The target is a heavy metal-binding domain-containing protein from Erysipelotrichales, or possibly one domain of it. Its site takes in the N-terminal strand, the loop that follows it and one face of a helix.

Target sequence: MIISALPYYLDQTVIEDLGYIYAYDDQLMLSRIVDDSIKEAMKELTKKAEKRGANAILGVHMTITENSRVMLSGQAVVIANVE

The binder was a nanobody, numbered here sequentially along its chain, and it started as: QVQLVESGGGPVEAGGSLRLSCAASGRTSSISTLAWFRQAPGKEREFLSVLDWSGGRTSIADSVKGRFTMSRDPAKITVYLQMNGLKPEDTAVYYCAATDFTILDEPLFGYLVDDWGQGTQVTVSS

A model of the two together, with the target as the first chain:
């Protein structure tokens, strides 16, 4: 899965827009380390993107809530020439 | 369970050059991206360079662009950092990092690292 904080990845062409997605960290963790929460949220975001048939998530944005939960959001897409 | 071992660090005079190596072993098929970071005493870990393993594409931090170059040896799952024109401010512990995400962007890369190396010390004297 290609991850980009930018609305693009290199000079590659987006050939399909699969829509906006978001995910939170896994609430089952008893200890809250921000780095672990970011990785959990990214794993969940990637699962949603894969379910839609995406090969990339563009415009990835991170929000940390008052309860120290991490949310990641982005645009699930198919980009060309990805092997 | 990827093991990353850095080598090639050591003392060097200002203006000199070093080439660092990072050899990956273990479950290396899970590696999509490798990167170099450094950390000077009392400072935050600084991103230097990243390489997309399958595509061979790299990105270099502006602070070292023109002096540092990242490359790979596809036969060995090994990446290199060629450091030229070294300055005393380049003194740091240099770390190799790996992730199963394909990502060339800072600042998110550091949070997505799966495996860190132990680090190799570079000391640049004036």
């Amino acid at each position: 899965m290609i991850i980009s904080a930018l609305p693009y990845y290199l000079d590659q062409t987006v050939i399909e827009d699969l829509g906006y997605i978001y995910a939170y960290d896994d609430q089952l963790m008893l200890s809250r380390i921000v780095d672990d929460s970011i990785k959990e949220a990214m794993k969940e975001l990637t699962k949603k993107a894969e379910k839609r048939g995406a090969n990339a998530i563009l415009g990835v944005h991170m929000t940390i809530t008052e309860n120290s939960r991490v949310m990641l959001s982005g645009q699930a897409v198919v980009i060309a020439n990805v092997e | 369970q990827v093991q990353l071992v850095e080598s090639g660090g050591g003392p060097v005079e200002a203006g000199g050059s070093l080439r660092l190596s990072c050899a990956a072993s273990g479950r290396t098929s899970s590696i999509s991206t490798l990167a170099w970071f450094r950390q000077a005493p009392g400072k935050e870990r600084e991103f230097l360079s990243v390489l997309d393993w399958s595509g061979g594409r790299t990105s270099i931090a502006d602070s070292v662009k023109g002096r540092f170059t990242m490359s790979r040896d596809p036969a060995k799952i090994t990446v290199y950092l060629q450091m030229n024109g070294l300055k005393p401010e380049d003194t740091a512990v240099y770390y190799c990092a790996a992730t199963d995400f394909t990502i060339l962007d800072e600042p998110l890369f550091g949070y997505l690292v799966d495996d860190w190396g132990q680090g190799t010390q570079v000391t640049v004297s004036s």

CDR3 supplied most of the starting interface. Binder residues 101 to 105 ran along the target's N-terminal strand and loop, binder L108 lay against target V60, and binder residues 111 to 114 met the helix. From CDR2, R57 reached target L10. All structures, and the effects of all substitutions, were predicted by computer rather than measured. Each design was made from, and compared with, the best one so far, called the template.

## Design 1: D105→I

With D105→I in CDR3, computed binding went down. The aspartate had hydrogen-bonded to target S4 and to the backbone of A5. An isoleucine side chain can make neither bond, which may be why the nanobody could no longer be placed reliably.

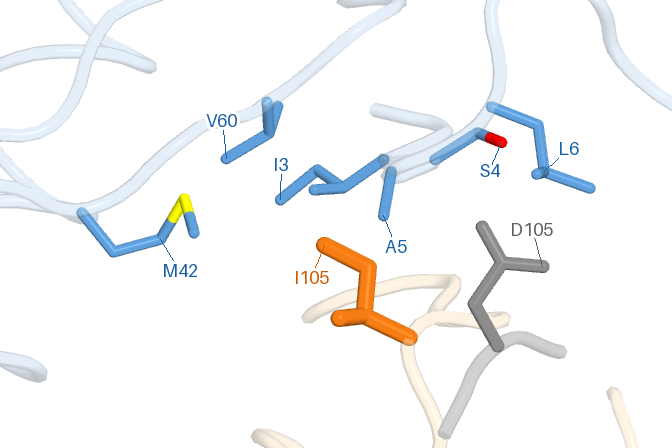
D105→I near target I3, S4, A5 and L6, with the old side chain gray, the new one orange and target residues blue. These views use one predicted model apiece and draw its polar contacts as dashes; the text goes by what most predictions agree on, which may be fewer bonds.

## Design 2: I103→Y and V113→E

The CDR3 pair I103→Y and V113→E was predicted to bind worse. I103 had rested on target I3, and the backbone of V113 had bonded to target K39. Glutamate might seem a natural partner for that lysine, but the new complex was too uncertain to show contacts, and neither substitution can be blamed individually.

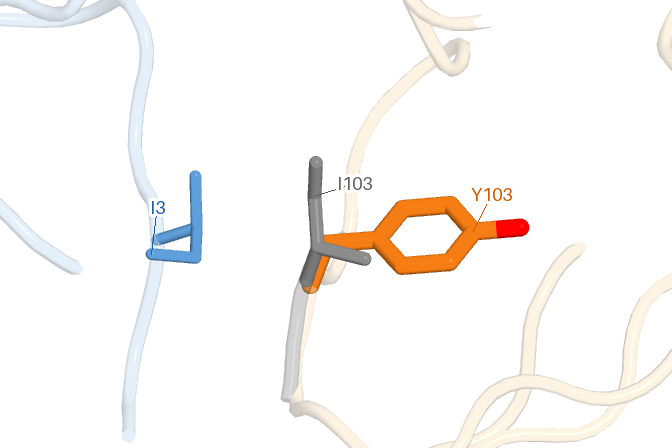
I103→Y beside target I3, with the variant laid onto the earlier design's pose.

## Design 3: L104→T and L108→R

Combining L104→T and L108→R in CDR3 lowered computed binding. L104 had lain against target Y9 and L10, and L108 against V60. No dependable arrangement emerged, plausibly because a small polar residue and a charged one are poor replacements on these hydrophobic patches.

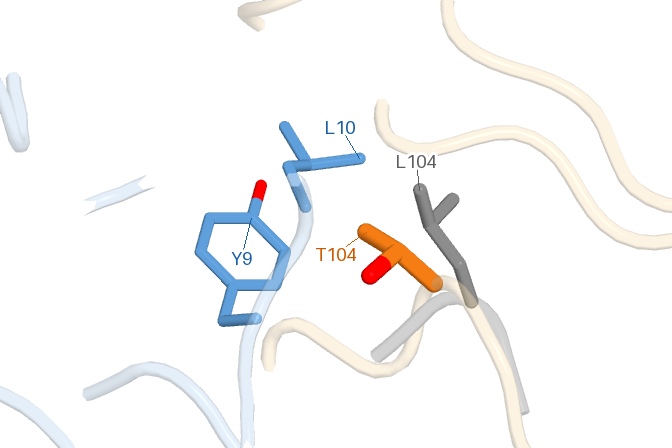
L104→T with target Y9 and L10.

## Design 4: D52→Y and Y111→F

A design carrying D52→Y in CDR2 and Y111→F in CDR3 was predicted to bind worse. D52 had only grazed target Y9, while Y111 had leaned on D35 and I38 of the target helix. The variant's position was uncertain, so either the added bulk at 52 or the missing hydroxyl at 111 could have been responsible.

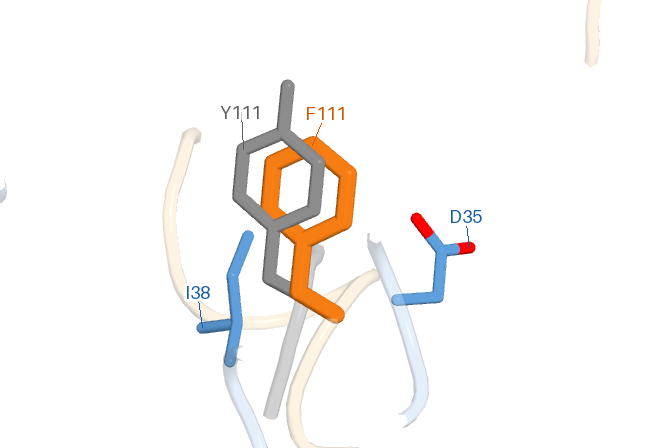
Y111→F with target D35 and I38.

## Design 5: F101→N

Computed binding fell with F101→N in CDR3. The phenyl ring had bridged target I3 on the strand and M42 on the helix. Asparagine is smaller and polar, and probably could not fill that hydrophobic space; the prediction no longer settled on a clear binding mode.

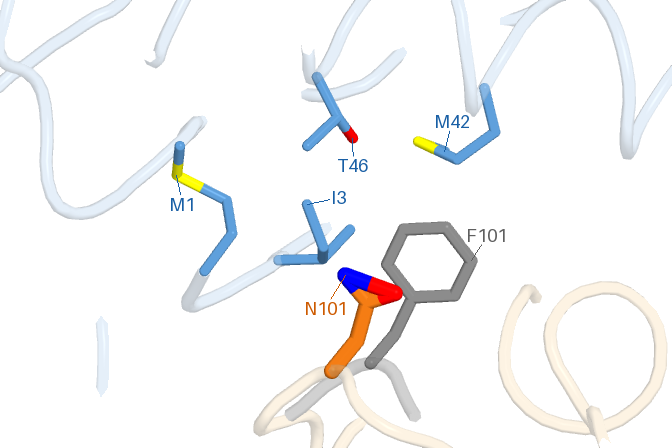
F101→N among target M1, I3, M42 and T46.

## Design 6: D52→S and Y111→H

Together, D52→S and Y111→H left computed binding about the same. Serine brushed target Y9 as aspartate had. Histidine stayed against target I38 and formed a hydrogen bond to D35, but binder D114 lost its salt bridge to target K39. Gain and loss may have cancelled, and the pair was not kept.

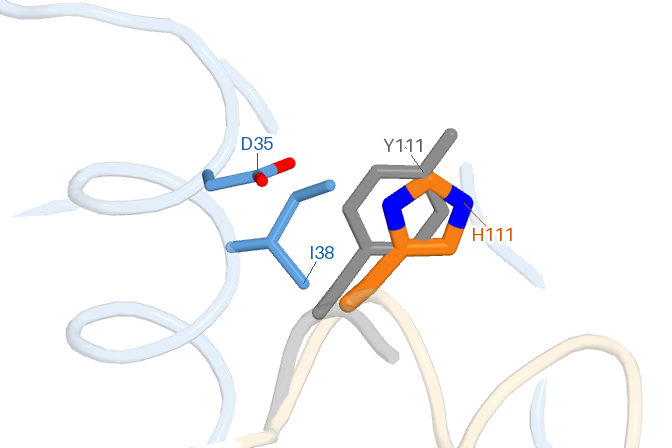
Y111→H with target D35 and I38.

## Design 7: T33→S

The CDR1 substitution T33→S made no appreciable difference to predicted binding. Neither residue held a steady contact with the target, so removing a methyl group presumably went unnoticed at the interface.

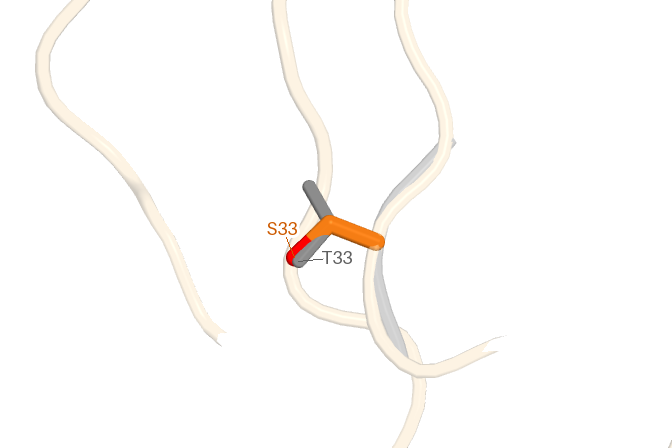
T33→S, with no target residue close enough to draw.

## Design 8: I103→T

With I103→T, computed binding stayed roughly level. Threonine preserved the contact with target I3 and added a hydrogen bond to its backbone, while binder L108 picked up target S4 and A5. The extra contacts brought no clear benefit, and the starting sequence remained the template.

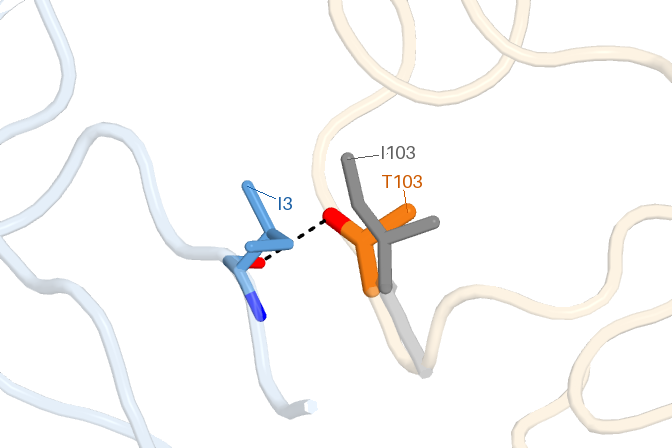
I103→T beside target I3.

## Design 9: T102→R

The CDR3 variant T102→R was predicted to bind better. Threonine had lain against target I2 and made backbone-to-backbone hydrogen bonds with M1 and I3. Arginine gave up the M1 bond, kept the others and bonded to the backbone of target E83, at the C-terminus. Binder L108 also gained target A5. The long side chain probably helped by engaging both ends of the target chain. This design became the template.

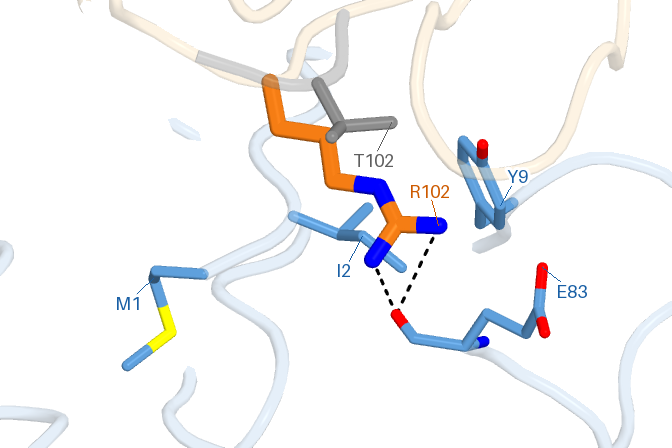
T102→R among target M1, I2, Y9 and E83.

## Design 10: R102→F

Computed binding dropped sharply with R102→F. A phenyl ring cannot donate the hydrogen bond to target E83, and the complex became uncertain. Threonine had also lacked that bond yet had a defined interface, so the rigid ring may itself have fitted poorly beside target I2.

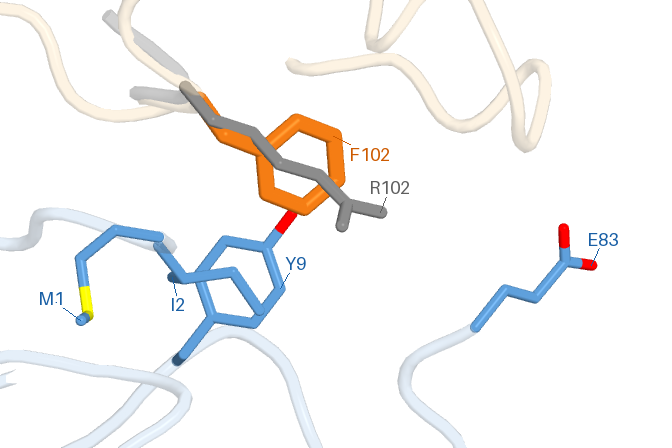
R102→F among target M1, I2, Y9 and E83.

## Design 11: L112→M

After L112→M in CDR3, predicted binding was essentially unchanged. Leucine had covered target K39 and M42; methionine did the same and extended to I38, while binder Y111 gained target M62. This part of the helix seemed to accept either hydrophobic side chain, and the template kept leucine.

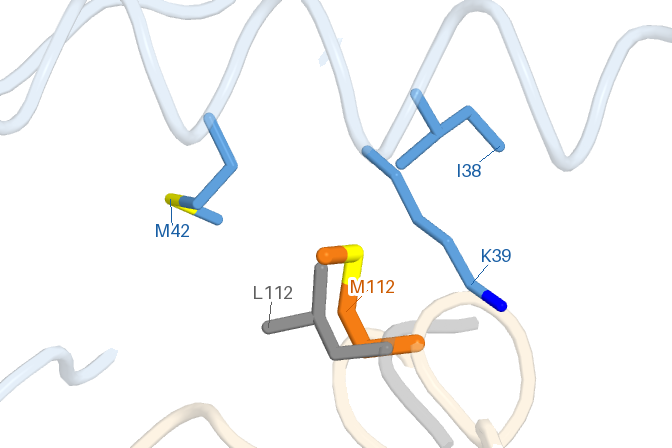
L112→M with target I38, K39 and M42.

## Design 12: L104→D and D114→Y

The CDR3 combination of L104→D and D114→Y was predicted to bind far worse. It put a charge where leucine had met target Y9 and L10, and removed the acid that paired with target K39. Either could have been costly, and there was no trustworthy structure to tell them apart.

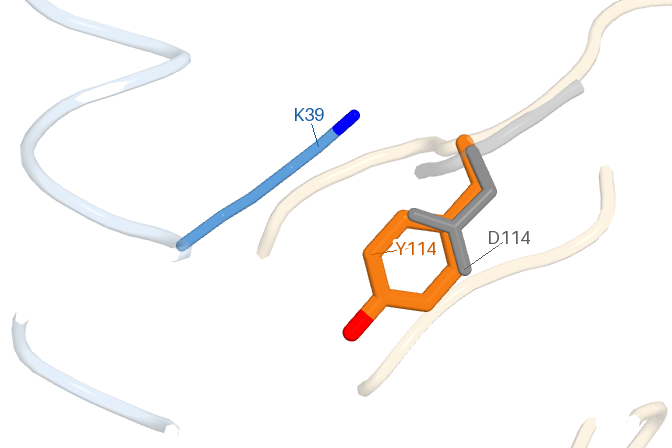
D114→Y beside target K39, with the variant laid onto the earlier design's pose.

## Design 13: D105→T

Computed binding held steady with D105→T, which was not carried forward. Like aspartate, threonine sat against target S4 and A5 and bonded to the A5 backbone, and it also touched L6. Set beside the isoleucine of design 1, this suggests that position 105 needed a hydrogen-bonding group more than a negative charge.

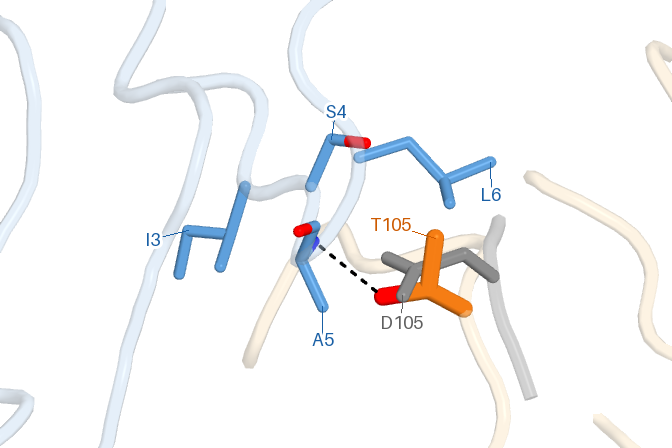
D105→T with target I3, S4, A5 and L6.

## Design 14: D52→I and R57→Y

Two CDR2 substitutions, D52→I and R57→Y, brought computed binding down. Position 52 still skimmed target Y9, and position 57 still lay on L10. Elsewhere, binder R102 gained a backbone bond with target M1, and binder L112 lost contact with K39. These small shifts do not clearly account for the decline.

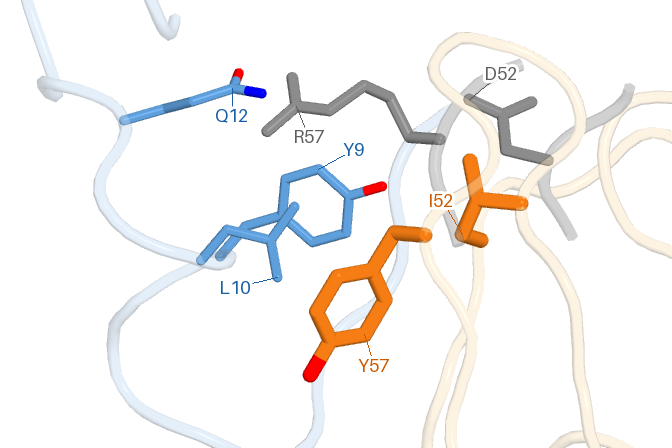
R57→Y and D52→I with target Y9, L10 and Q12.

## Design 15: D52→T

On its own, D52→T was predicted to bind worse. Both residues made only glancing contact with target Y9, and binder Y111 gained target M62, so the contacts leave the loss unexplained. Branching close to the backbone may be unwelcome here, since serine had been tolerated, though only alongside another substitution.

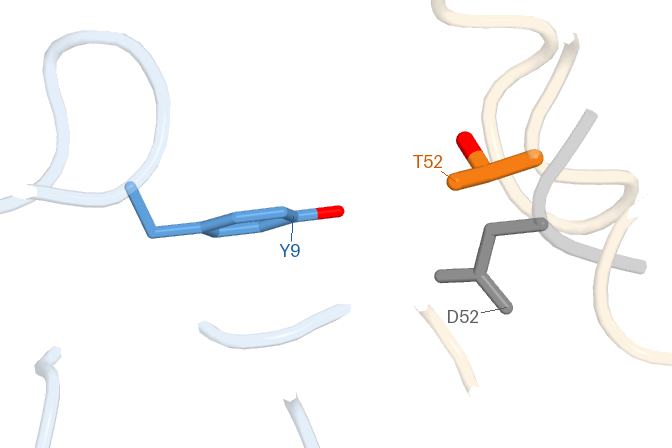
D52→T beside target Y9.

## Design 16: I103→T

Made on the template carrying R102, I103→T sent computed binding up by a large margin. Threonine again kept isoleucine's contact with target I3 and added a hydrogen bond to its backbone. Binder L108 gained target I3 and S4, and binder Y111 gained M62. This design became the template.

With both a methyl and a hydroxyl, threonine suits a strand that offers a hydrophobic side chain next to available backbone groups. Yet the same substitution had been neutral in design 8, which differed only at position 102. The neighbours therefore appeared to cooperate, perhaps because arginine held the loop where the new bond was more useful.

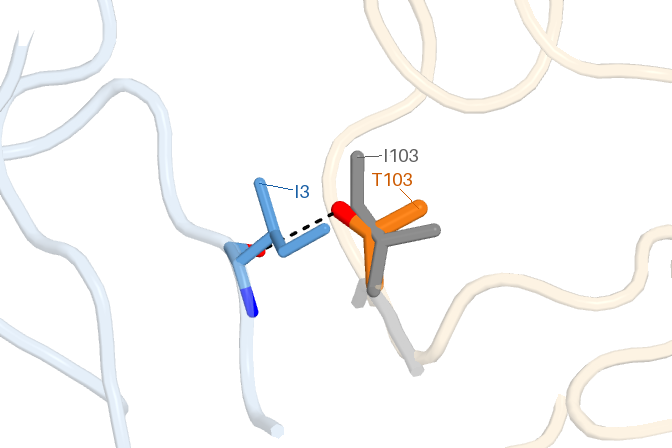
I103→T beside target I3.

## Design 17: F101→Y

The substitution F101→Y cut computed binding steeply. Tyrosine stayed on target I3 and M42 but lost K43. The bond from binder R102 to target E83 and the salt bridge from binder D114 to K39 also disappeared, although D52 gained a hydrogen bond to target Y9 and R102 a backbone bond with M1. The added hydroxyl probably did not fit the hydrophobic space and shifted the loop.

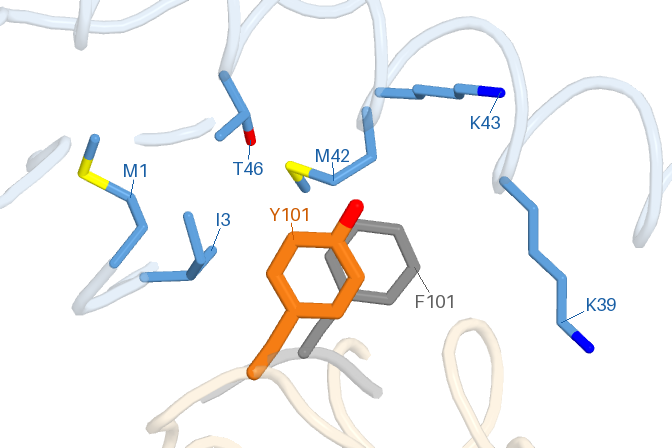
F101→Y among target I3, K39, M42 and K43.

## Design 18: R57→Y and L108→I

With R57→Y and L108→I, the nanobody was predicted to bind much worse. Tyrosine kept arginine's contact with target L10 and added Y9, to which binder D52 now hydrogen-bonded. Isoleucine met target I3, S4, A5 and V60, just as leucine had. However, binder F101 came away from target I3. That may have been the costly change, but it cannot be assigned to either substitution.

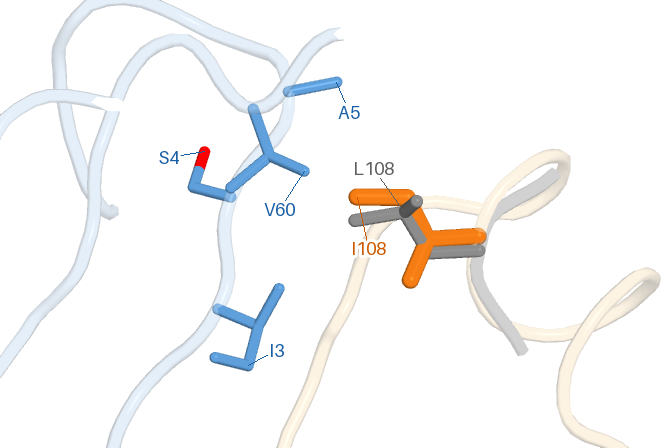
L108→I with target I3, S4, A5 and V60.

## Design 19: D100→S and P107→Y

Computed binding went up with D100→S and P107→Y in CDR3, and both were kept. Position 100 had no stable target contact before or after, while tyrosine just reached target A5 and M62, where proline had made no lasting contact. So light a touch hardly explains the gain. Losing a charge or freeing the loop from proline might have helped, but the two were not tested separately.

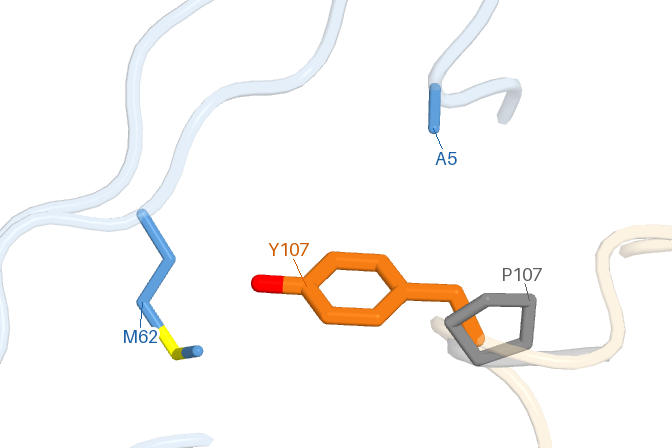
P107→Y near target A5 and M62.

## The resulting nanobody

Design 19 was the best overall. It carried D100→S, T102→R, I103→T and P107→Y, had a confidently modelled interface, and was predicted to bind far better than the start.

Final sequence: QVQLVESGGGPVEAGGSLRLSCAASGRTSSISTLAWFRQAPGKEREFLSVLDWSGGRTSIADSVKGRFTMSRDPAKITVYLQMNGLKPEDTAVYYCAATSFRTLDEYLFGYLVDDWGQGTQVTVSS

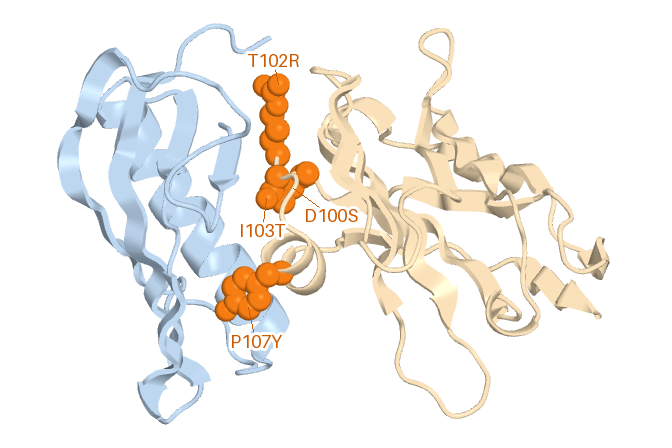
The whole final complex, with the target pale blue, the binder pale orange and the side chains that differ from the start as orange spheres.

## What this target wants

The predictions favored a CDR3 that hydrogen-bonds along the target's N-terminal strand and covers the hydrophobic surface beside it. Along the strand, they preferred arginine at binder position 102, reaching the backbone of target E83, together with threonine at 103, bonding to the backbone of I3. Position 105 called for a small hydrogen-bonding side chain, either aspartate or threonine.

The favored hydrophobic contacts came from phenylalanine at 101, between target I3 and M42, and from leucine or methionine at 112, on the helix. The leucines at 104 and 108 are also worth keeping, as is D114 opposite target K39, though these were changed only in pairs. Tyrosine or histidine at 111 could cover target I38, and serine at 100 with tyrosine at 107 helped as a pair.

The predictions argued against asparagine or even tyrosine at 101, phenylalanine at 102, isoleucine at 105 and threonine at 52. Less directly, they disfavored polar or charged replacements for the leucines at 104 and 108, and bulky hydrophobic residues at 52 and 57 in CDR2.